# Reading a minibinder interface on a Rhizobium DUF411 protein

The target is a DUF411 domain-containing protein from Rhizobium. Its site combines a largely hydrophobic helical patch with loops carrying acidic residues, glycines and cysteines.

Target sequence: MWLNPNGRKDEHAASSFYVPVTGVVAFVARSSTASQVRMDIYKDPDCGCRGAWAAVMVDSDFNVVVRAEDFIAIKVKLGIPEKMQGCHTAVVGDYFFEGHVPLGAVERLLNEKSAIAGLAVPGMPRGSLGMGDDPTAAFEVYSLNRPDMEPSLYMRMGS

Starting minibinder, 65 residues: PTAEEIIERVEALMEDARTKDMDSYEKMFVLVRLYALKVAAEDDPDLYEWVNENYQEAMRHFRAQ

Co-folded model of the target and the binder:
Amino acid sequence: MWLNPNGRKDEHAASSFYVPVTGVVAFVARSSTASQVRMDIYKDPDCGCRGAWAAVMVDSDFNVVVRAEDFIAIKVKLGIPEKMQGCHTAVVGDYFFEGHVPLGAVERLLNEKSAIAGLAVPGMPRGSLGMGDDPTAAFEVYSLNRPDMEPSLYMRMGS
Amino acid sequence: PTAEEIIERVEALMEDARTKDMDSYEKMFVLVRLYALKVAAEDDPDLYEWVNENYQEAMRHFRAQ
């Protein structure tokens, strides 16, 4: 008869069904994060630009790190002229992107690898990336280069 | 710039920060200008520290608003 009053306890259900998660994670998720381009974004946490621009960069597969405490110092360190300054500053390698620079302009410069310091959209133009949709919006993207940092037209957005 | 020019500009920026109703951009420009004056003072340690104290005070003032 099937009775063993002092038989071994059986923990098969708990142990037997334990599937290691490591194998599944190793197959699929890793390759996309290994290819991400690092982008440091320096922004005032109190700025009205609530990270919408940064969110677009994350959605576009940049490895974004947001830095609040250095946002004033970085503009001075990079020598960005006051007239070209925006709400935030992004840095990718040796390039900067000042203000609400369109994703297309960011991608164009990173693909071209032009010998410039960076791009700027001064102020917060309505309809610029992260400032809400406005199909009538028109604004300029400027290139800046050392030592003079004089703005040159890089790209015109809208009409 | 001379030490006297730096002091005058810091004092003018701090007066503006204390007395004017500023939007986020105007506050940022005050802080950027103060930081640039701090860098300009880097070879004069007493002036440098005085400018830095004003820069930190402006930042505290704007955060309290």

The binder meets the site mainly through helix 2. All structures and outcomes here are computed, reflecting how good the interface looks in prediction, with no experiment behind them. Each step alters the best design so far, and substitutions always refer to the binder.

## Helix 2 across the site

Q: Step 1 applies Tyr25Phe/Leu31Glu to helix 2. How does the design fare?

A: Predicted affinity decreases sharply, so the starting design stays. Binder Tyr25 originally rests against target Gly86 and Gly123, hydrogen bonding to the latter's backbone, while binder Leu31 touches target Ile72. The variant cannot be placed reliably. Losing the hydroxyl or putting a charge beside isoleucine could be responsible, and this pair cannot separate them.

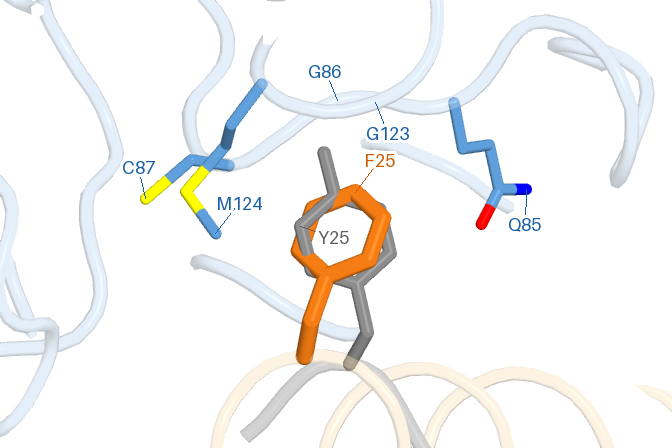
Tyr25Phe near target Gly86 and Gly123, with the old side chain gray, the new one orange and target residues blue. Throughout, dashed lines are the polar contacts of just the one model drawn; the description keeps to bonds found in a majority of the models.

Q: What follows from Val32Met/Tyr55Asn in step 2?

A: The pair is expected to hurt badly and is dropped. Binder Val32 in helix 2 and Tyr55 in helix 3 both lean on target Ile72. No dependable binding arrangement emerges afterward, perhaps because a longer, flexible methionine and a small, polar asparagine fit that hydrophobic side chain poorly.

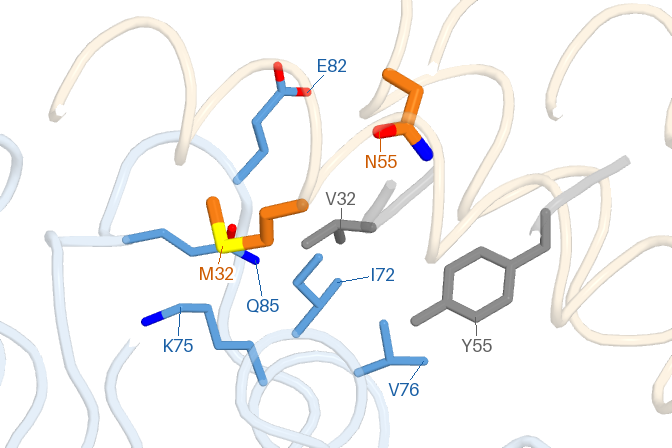
Val32Met/Tyr55Asn with target Ile72, Lys75 and Val76.

Q: Step 3 tries Phe29Tyr/Val32Ala. What is the effect?

A: It comes out far behind in the prediction and is discarded. Binder Phe29 had contacted target Glu82, and binder Val32 target Ile72. The variant's position is uncertain. Alanine may cover Ile72 too thinly, or the added hydroxyl may fit badly.

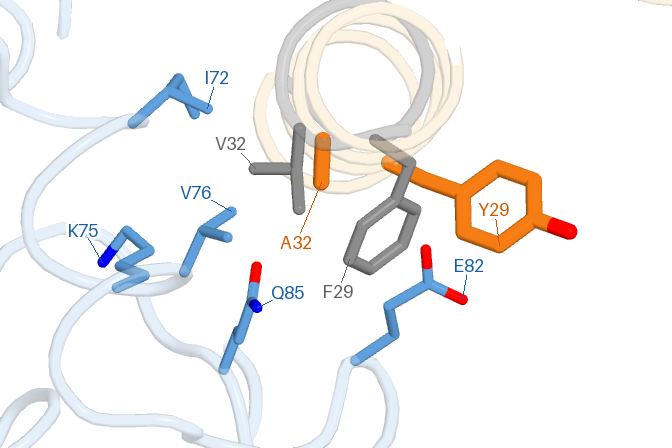
Phe29Tyr/Val32Ala with target Ile72, Glu82 and Gln85.

Q: How does Ala36Lys, farther along helix 2, do in step 4?

A: Predicted affinity increases, and Lys36 is carried forward. Alanine only grazes target Val76, whereas lysine lies against it. The likely benefit is reach: lysine has a long hydrocarbon stem that can cover a nonpolar neighbor while its charged tip stays in water.

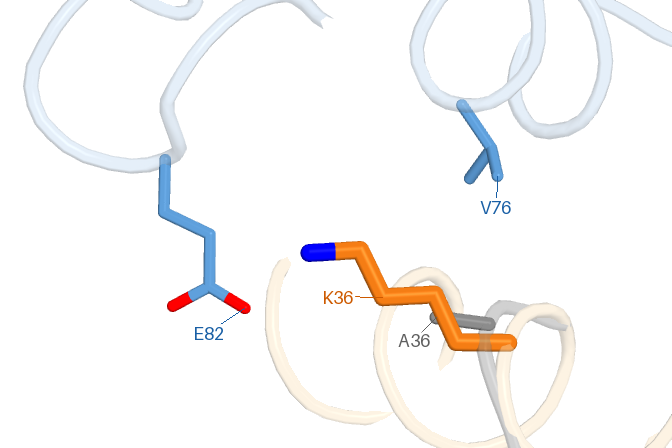
Ala36Lys with target Val76 and Glu82.

Q: Step 5 introduces Phe29Trp/Tyr35Trp. What do larger rings do here?

A: They are predicted to be very damaging and are not kept. Previously, binder Phe29 met target Glu82, and binder Tyr35 covered target Ile72, Ala73 and Val76. Crowding by either tryptophan is plausible, but there is no trustworthy complex to confirm it.

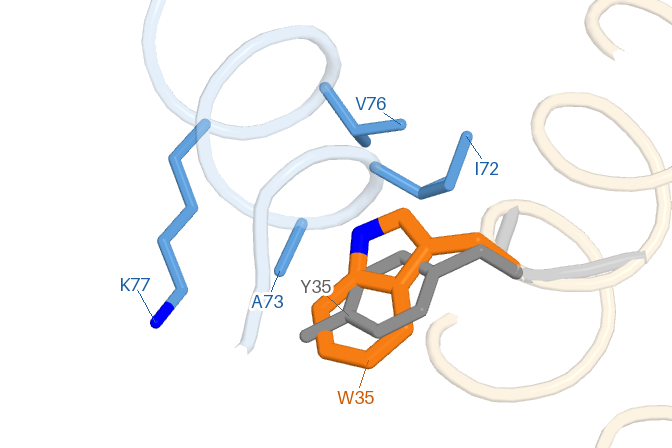
Tyr35Trp laid onto the earlier design's pose, with target Ile72, Ala73 and Val76.

Q: What happens with Tyr25Phe/Tyr35Glu in step 6?

A: This pair comes out ahead in the prediction and becomes the best design so far. In the preceding model, binder Tyr25 hydrogen bonds to the backbone of target Gly123 and Met124. Phe25 gives up those bonds but touches both residues, plus target Gly86. Binder Glu35 keeps the contacts with target Ile72, Ala73 and Val76, presumably through its methylene groups.

Neither substitution earns the credit alone. Still, Tyr25Phe also appears in step 1, which makes Leu31Glu the likelier cause of that loss.

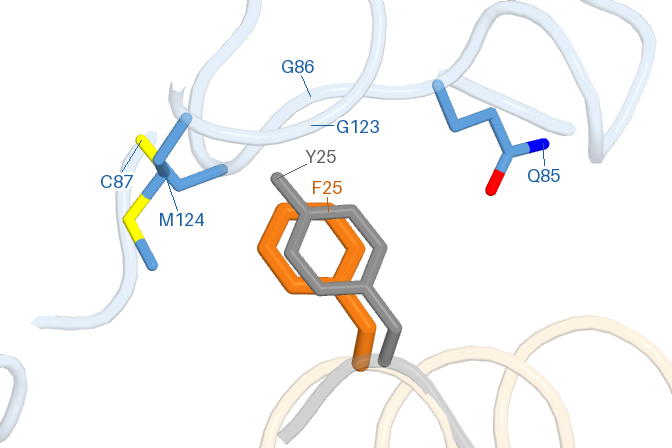
Tyr25Phe with target Gly86, Gly123 and Met124.

## The target's loops and neighboring helix

Q: Step 7 makes the single substitution Phe29Leu. How does it compare?

A: It is predicted to be harmful, so Phe29 stays. The ring spans target Glu82 and Gln85, while leucine reaches only Gln85. Elsewhere, binder Phe25 trades target Met124 for Gln85, and binder Met28 picks up target Gly86. These adjustments apparently do not replace the broad aromatic surface.

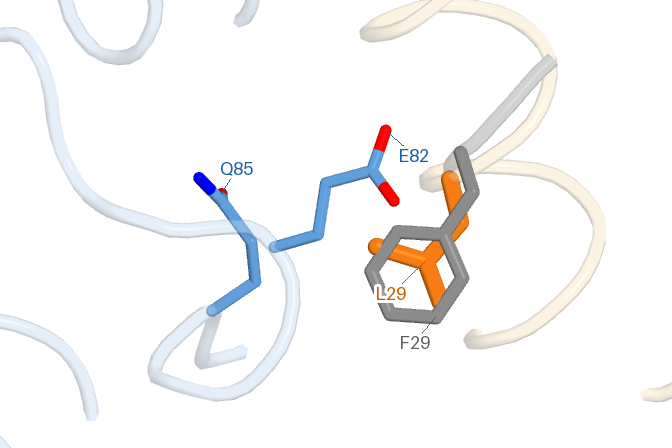
Phe29Leu with target Glu82 and Gln85.

Q: What does Ser24Trp/Val32Ile do in step 8?

A: It is expected to help, and both substitutions are carried forward. Binder Ser24 has no lasting target contact. Trp24 hydrogen bonds to target Asp44 and nestles against Asp44, Cys47, Phe71 and Cys87. An indole plausibly suits this mixed patch because it offers both a wide nonpolar face and an NH donor. Binder Ile32 retains target Ile72 and adds Gln85, so either substitution may contribute.

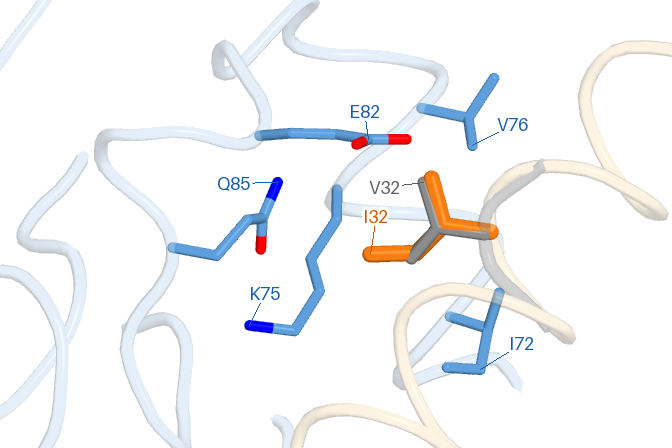
Val32Ile with target Ile72 and Gln85.

Q: Step 9 brings Arg33Thr/Glu35Asp. What results?

A: Predicted affinity decreases steeply, and the pair is rejected. Binder Arg33 had formed a salt bridge with target Glu82, while binder Glu35 lay across target Ile72, Ala73 and Val76. The variant has no convincing docked position. Both replacements are shorter and threonine is uncharged, suggesting lost reach and lost charge pairing.

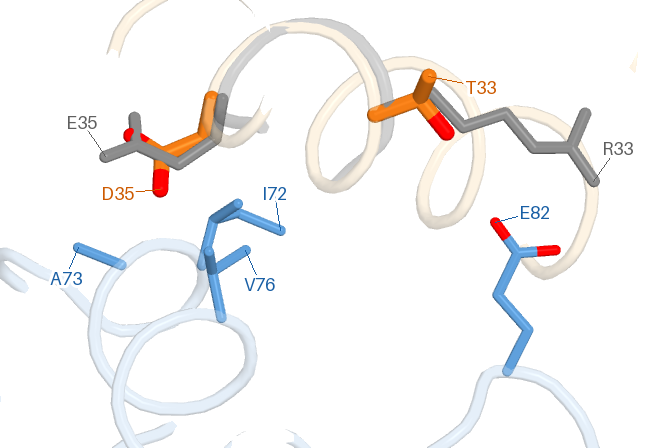
Arg33Thr/Glu35Asp laid onto the earlier design's pose, with target Ile72, Val76 and Glu82.

## Helix 1 and the Ile72 patch

Q: In step 10, what comes of Arg9Lys in helix 1?

A: It is predicted to be harmless, with essentially no change, and the best design so far keeps Arg9. Neither side chain steadily touches the target, and both are positive, which probably explains the indifference.

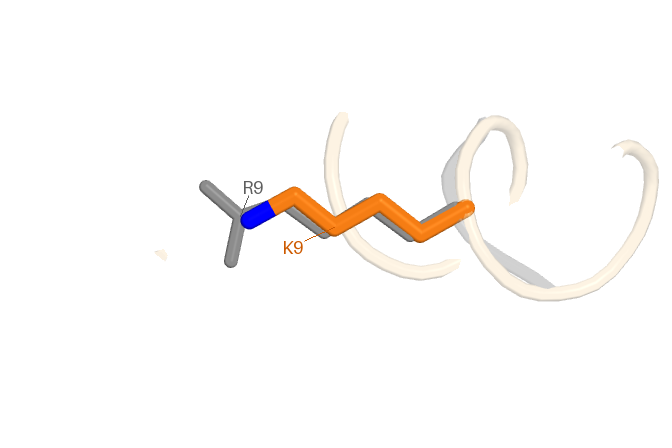
Arg9Lys, with no target residue close enough to draw.

Q: Step 11 places Leu31Tyr/Glu35Val in helix 2. Where does it land?

A: It comes out far behind in the prediction and is set aside. Binder Tyr31 still meets target Ile72, and binder Val35 keeps target Ile72 and Val76 but loses Ala73. That small difference hardly explains so large a drop. Tyrosine's bulk or valine's weak preference for helices might contribute.

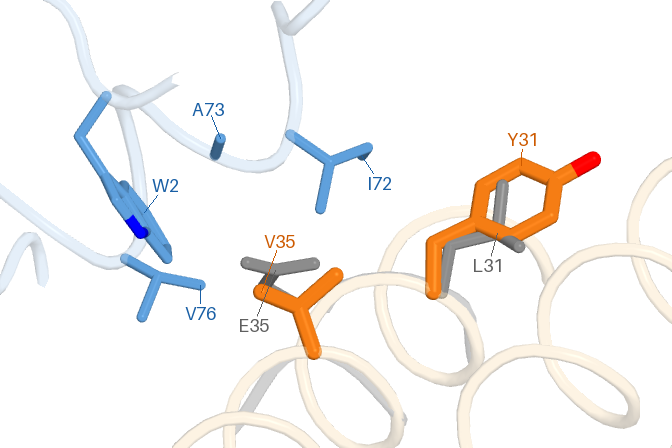
Leu31Tyr/Glu35Val with target Trp2, Ile72, Ala73 and Val76.

## Around Gly123 and Glu82

Q: What is the outcome of Trp24Ser/Phe25Gln in step 12?

A: The pair is predicted to be highly damaging, so both rings stay. Binder Ser24 loses tryptophan's hydrogen bond and packing around target Asp44. Binder Gln25 merely brushes target Gln85 and Gly123, where phenylalanine covered Gly86, Gly123 and Met124. Reduced loop coverage is the likely cause, though its split between the positions is unknown.

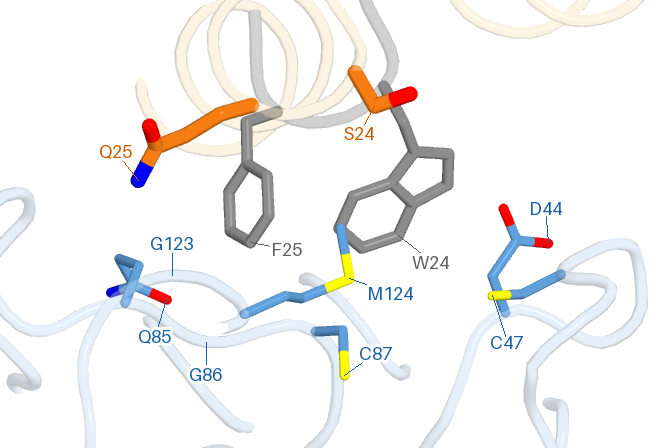
Trp24Ser/Phe25Gln with target Asp44, Cys47, Gly86 and Gly123.

Q: Step 13 tests Arg33Ala alone. What happens?

A: Predicted affinity decreases greatly, and Arg33 is retained. Arginine both lies against target Glu82 and pairs with its charge, whereas alanine makes no stable contact. The single substitution shows that this side chain matters to the prediction, probably through that salt bridge and packing.

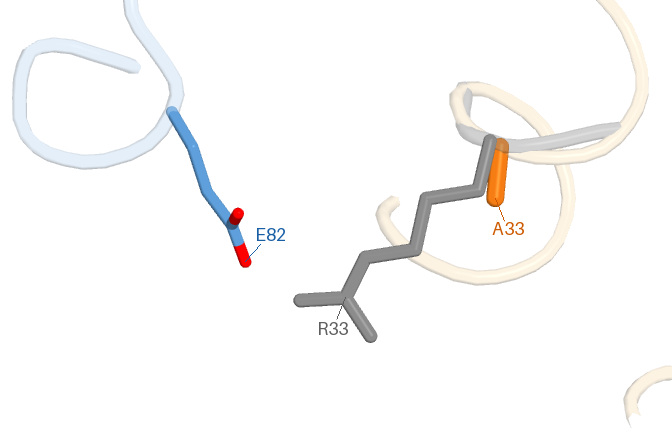
Arg33Ala with target Glu82.

Q: How does Phe25His/Lys36Gln perform in step 14?

A: It is expected to hurt considerably and is not adopted. Binder His25 keeps target Gly123 and Met124 but loses Gly86, binder Gln36 still touches target Val76, and the binder shifts. A smaller, more polar ring may seat less well, although removing lysine's charge could also matter.

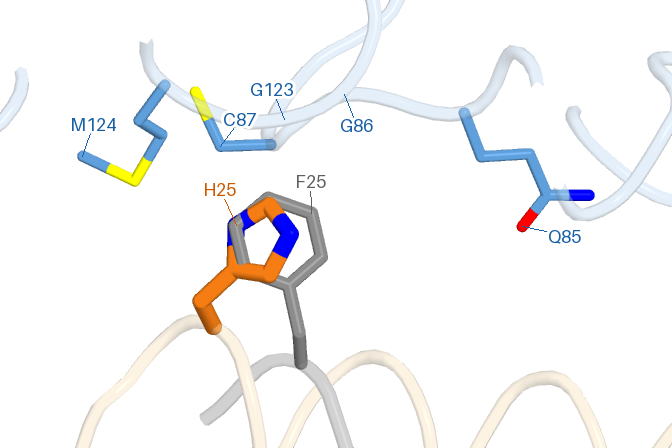
Phe25His with target Gly86, Gly123 and Met124.

Q: Step 15 is Phe25Asp. What does it change?

A: It is predicted to be very harmful, so Phe25 remains. Of the ring's target partners, aspartate skims only Gly123. The binder moves: its Trp24 loses target Asp44, hydrogen bond included, and Cys47, meeting Gly86 and Met124 instead, while its Met28 gains target Ile72. Glycines leave backbone exposed for a flat ring to cover, and a short, charged side chain seems unable to hold that position.

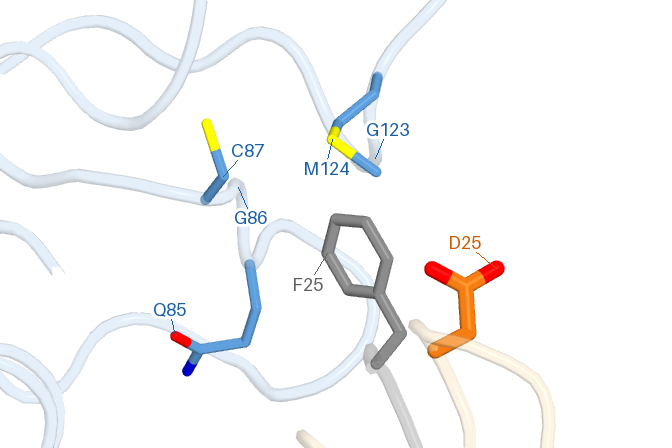
Phe25Asp with target Gly86, Gly123 and Met124.

Q: What about Phe25Ile/Arg33Leu in step 16?

A: It falls far behind in the prediction and is dropped. No reliable complex replaces the one in which binder Phe25 covered the target's glycines and binder Arg33 paired with target Glu82. Given step 13, losing arginine could suffice, so isoleucine cannot be judged separately.

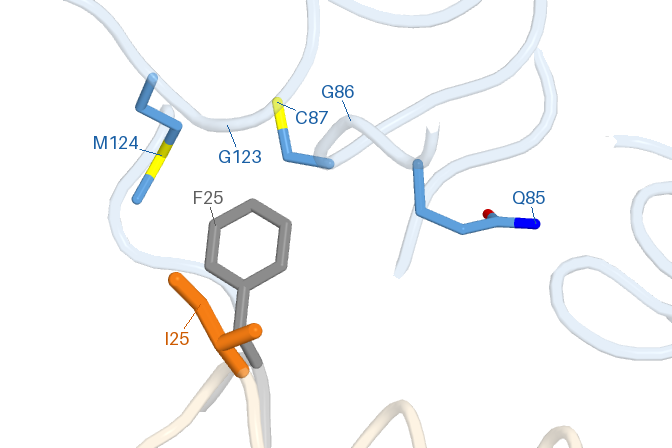
Phe25Ile laid onto the earlier design's pose, with target Gly86, Gly123 and Met124.

## The whole interface

The overall best design comes from step 8 and carries Ser24Trp/Tyr25Phe/Val32Ile/Tyr35Glu/Ala36Lys. Its interface is confidently modelled, and it comes out far ahead of the start in the prediction.

Final sequence: PTAEEIIERVEALMEDARTKDMDWFEKMFVLIRLEKLKVAAEDDPDLYEWVNENYQEAMRHFRAQ

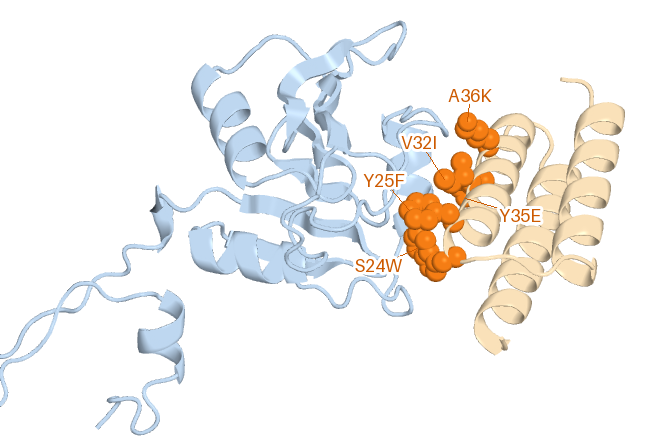
The final complex, with the target pale blue, the binder pale orange and side chains that differ from the start as orange spheres.

Against the target's loops, the predictions favor aromatic binder residues: Trp24 by Asp44 and the cysteines, Phe25 over Gly86, Gly123 and Met124, and Phe29 against Glu82 and Gln85. They also favor a long, positive side chain at binder position 33 to pair with target Glu82. Single substitutions support positions 25, 29 and 33 most directly.

Along the target's helix, they favor hydrophobic binder residues Leu31, Ile32 and Tyr55 around Ile72, and the long stems of binder Glu35 and Lys36 over target Val76. Binder Met28 touches target Lys75 and Gln85, and binder Arg63 forms a salt bridge with target Asp46, though neither is varied here.

The predictions argue against aspartate at binder position 25, leucine at 29 and removing Arg33. Paired substitutions add more tentative warnings against other small polar residues at 25, charged or undersized side chains at 31, 32 and 55, short ones at 35, and tryptophans at 29 and 35.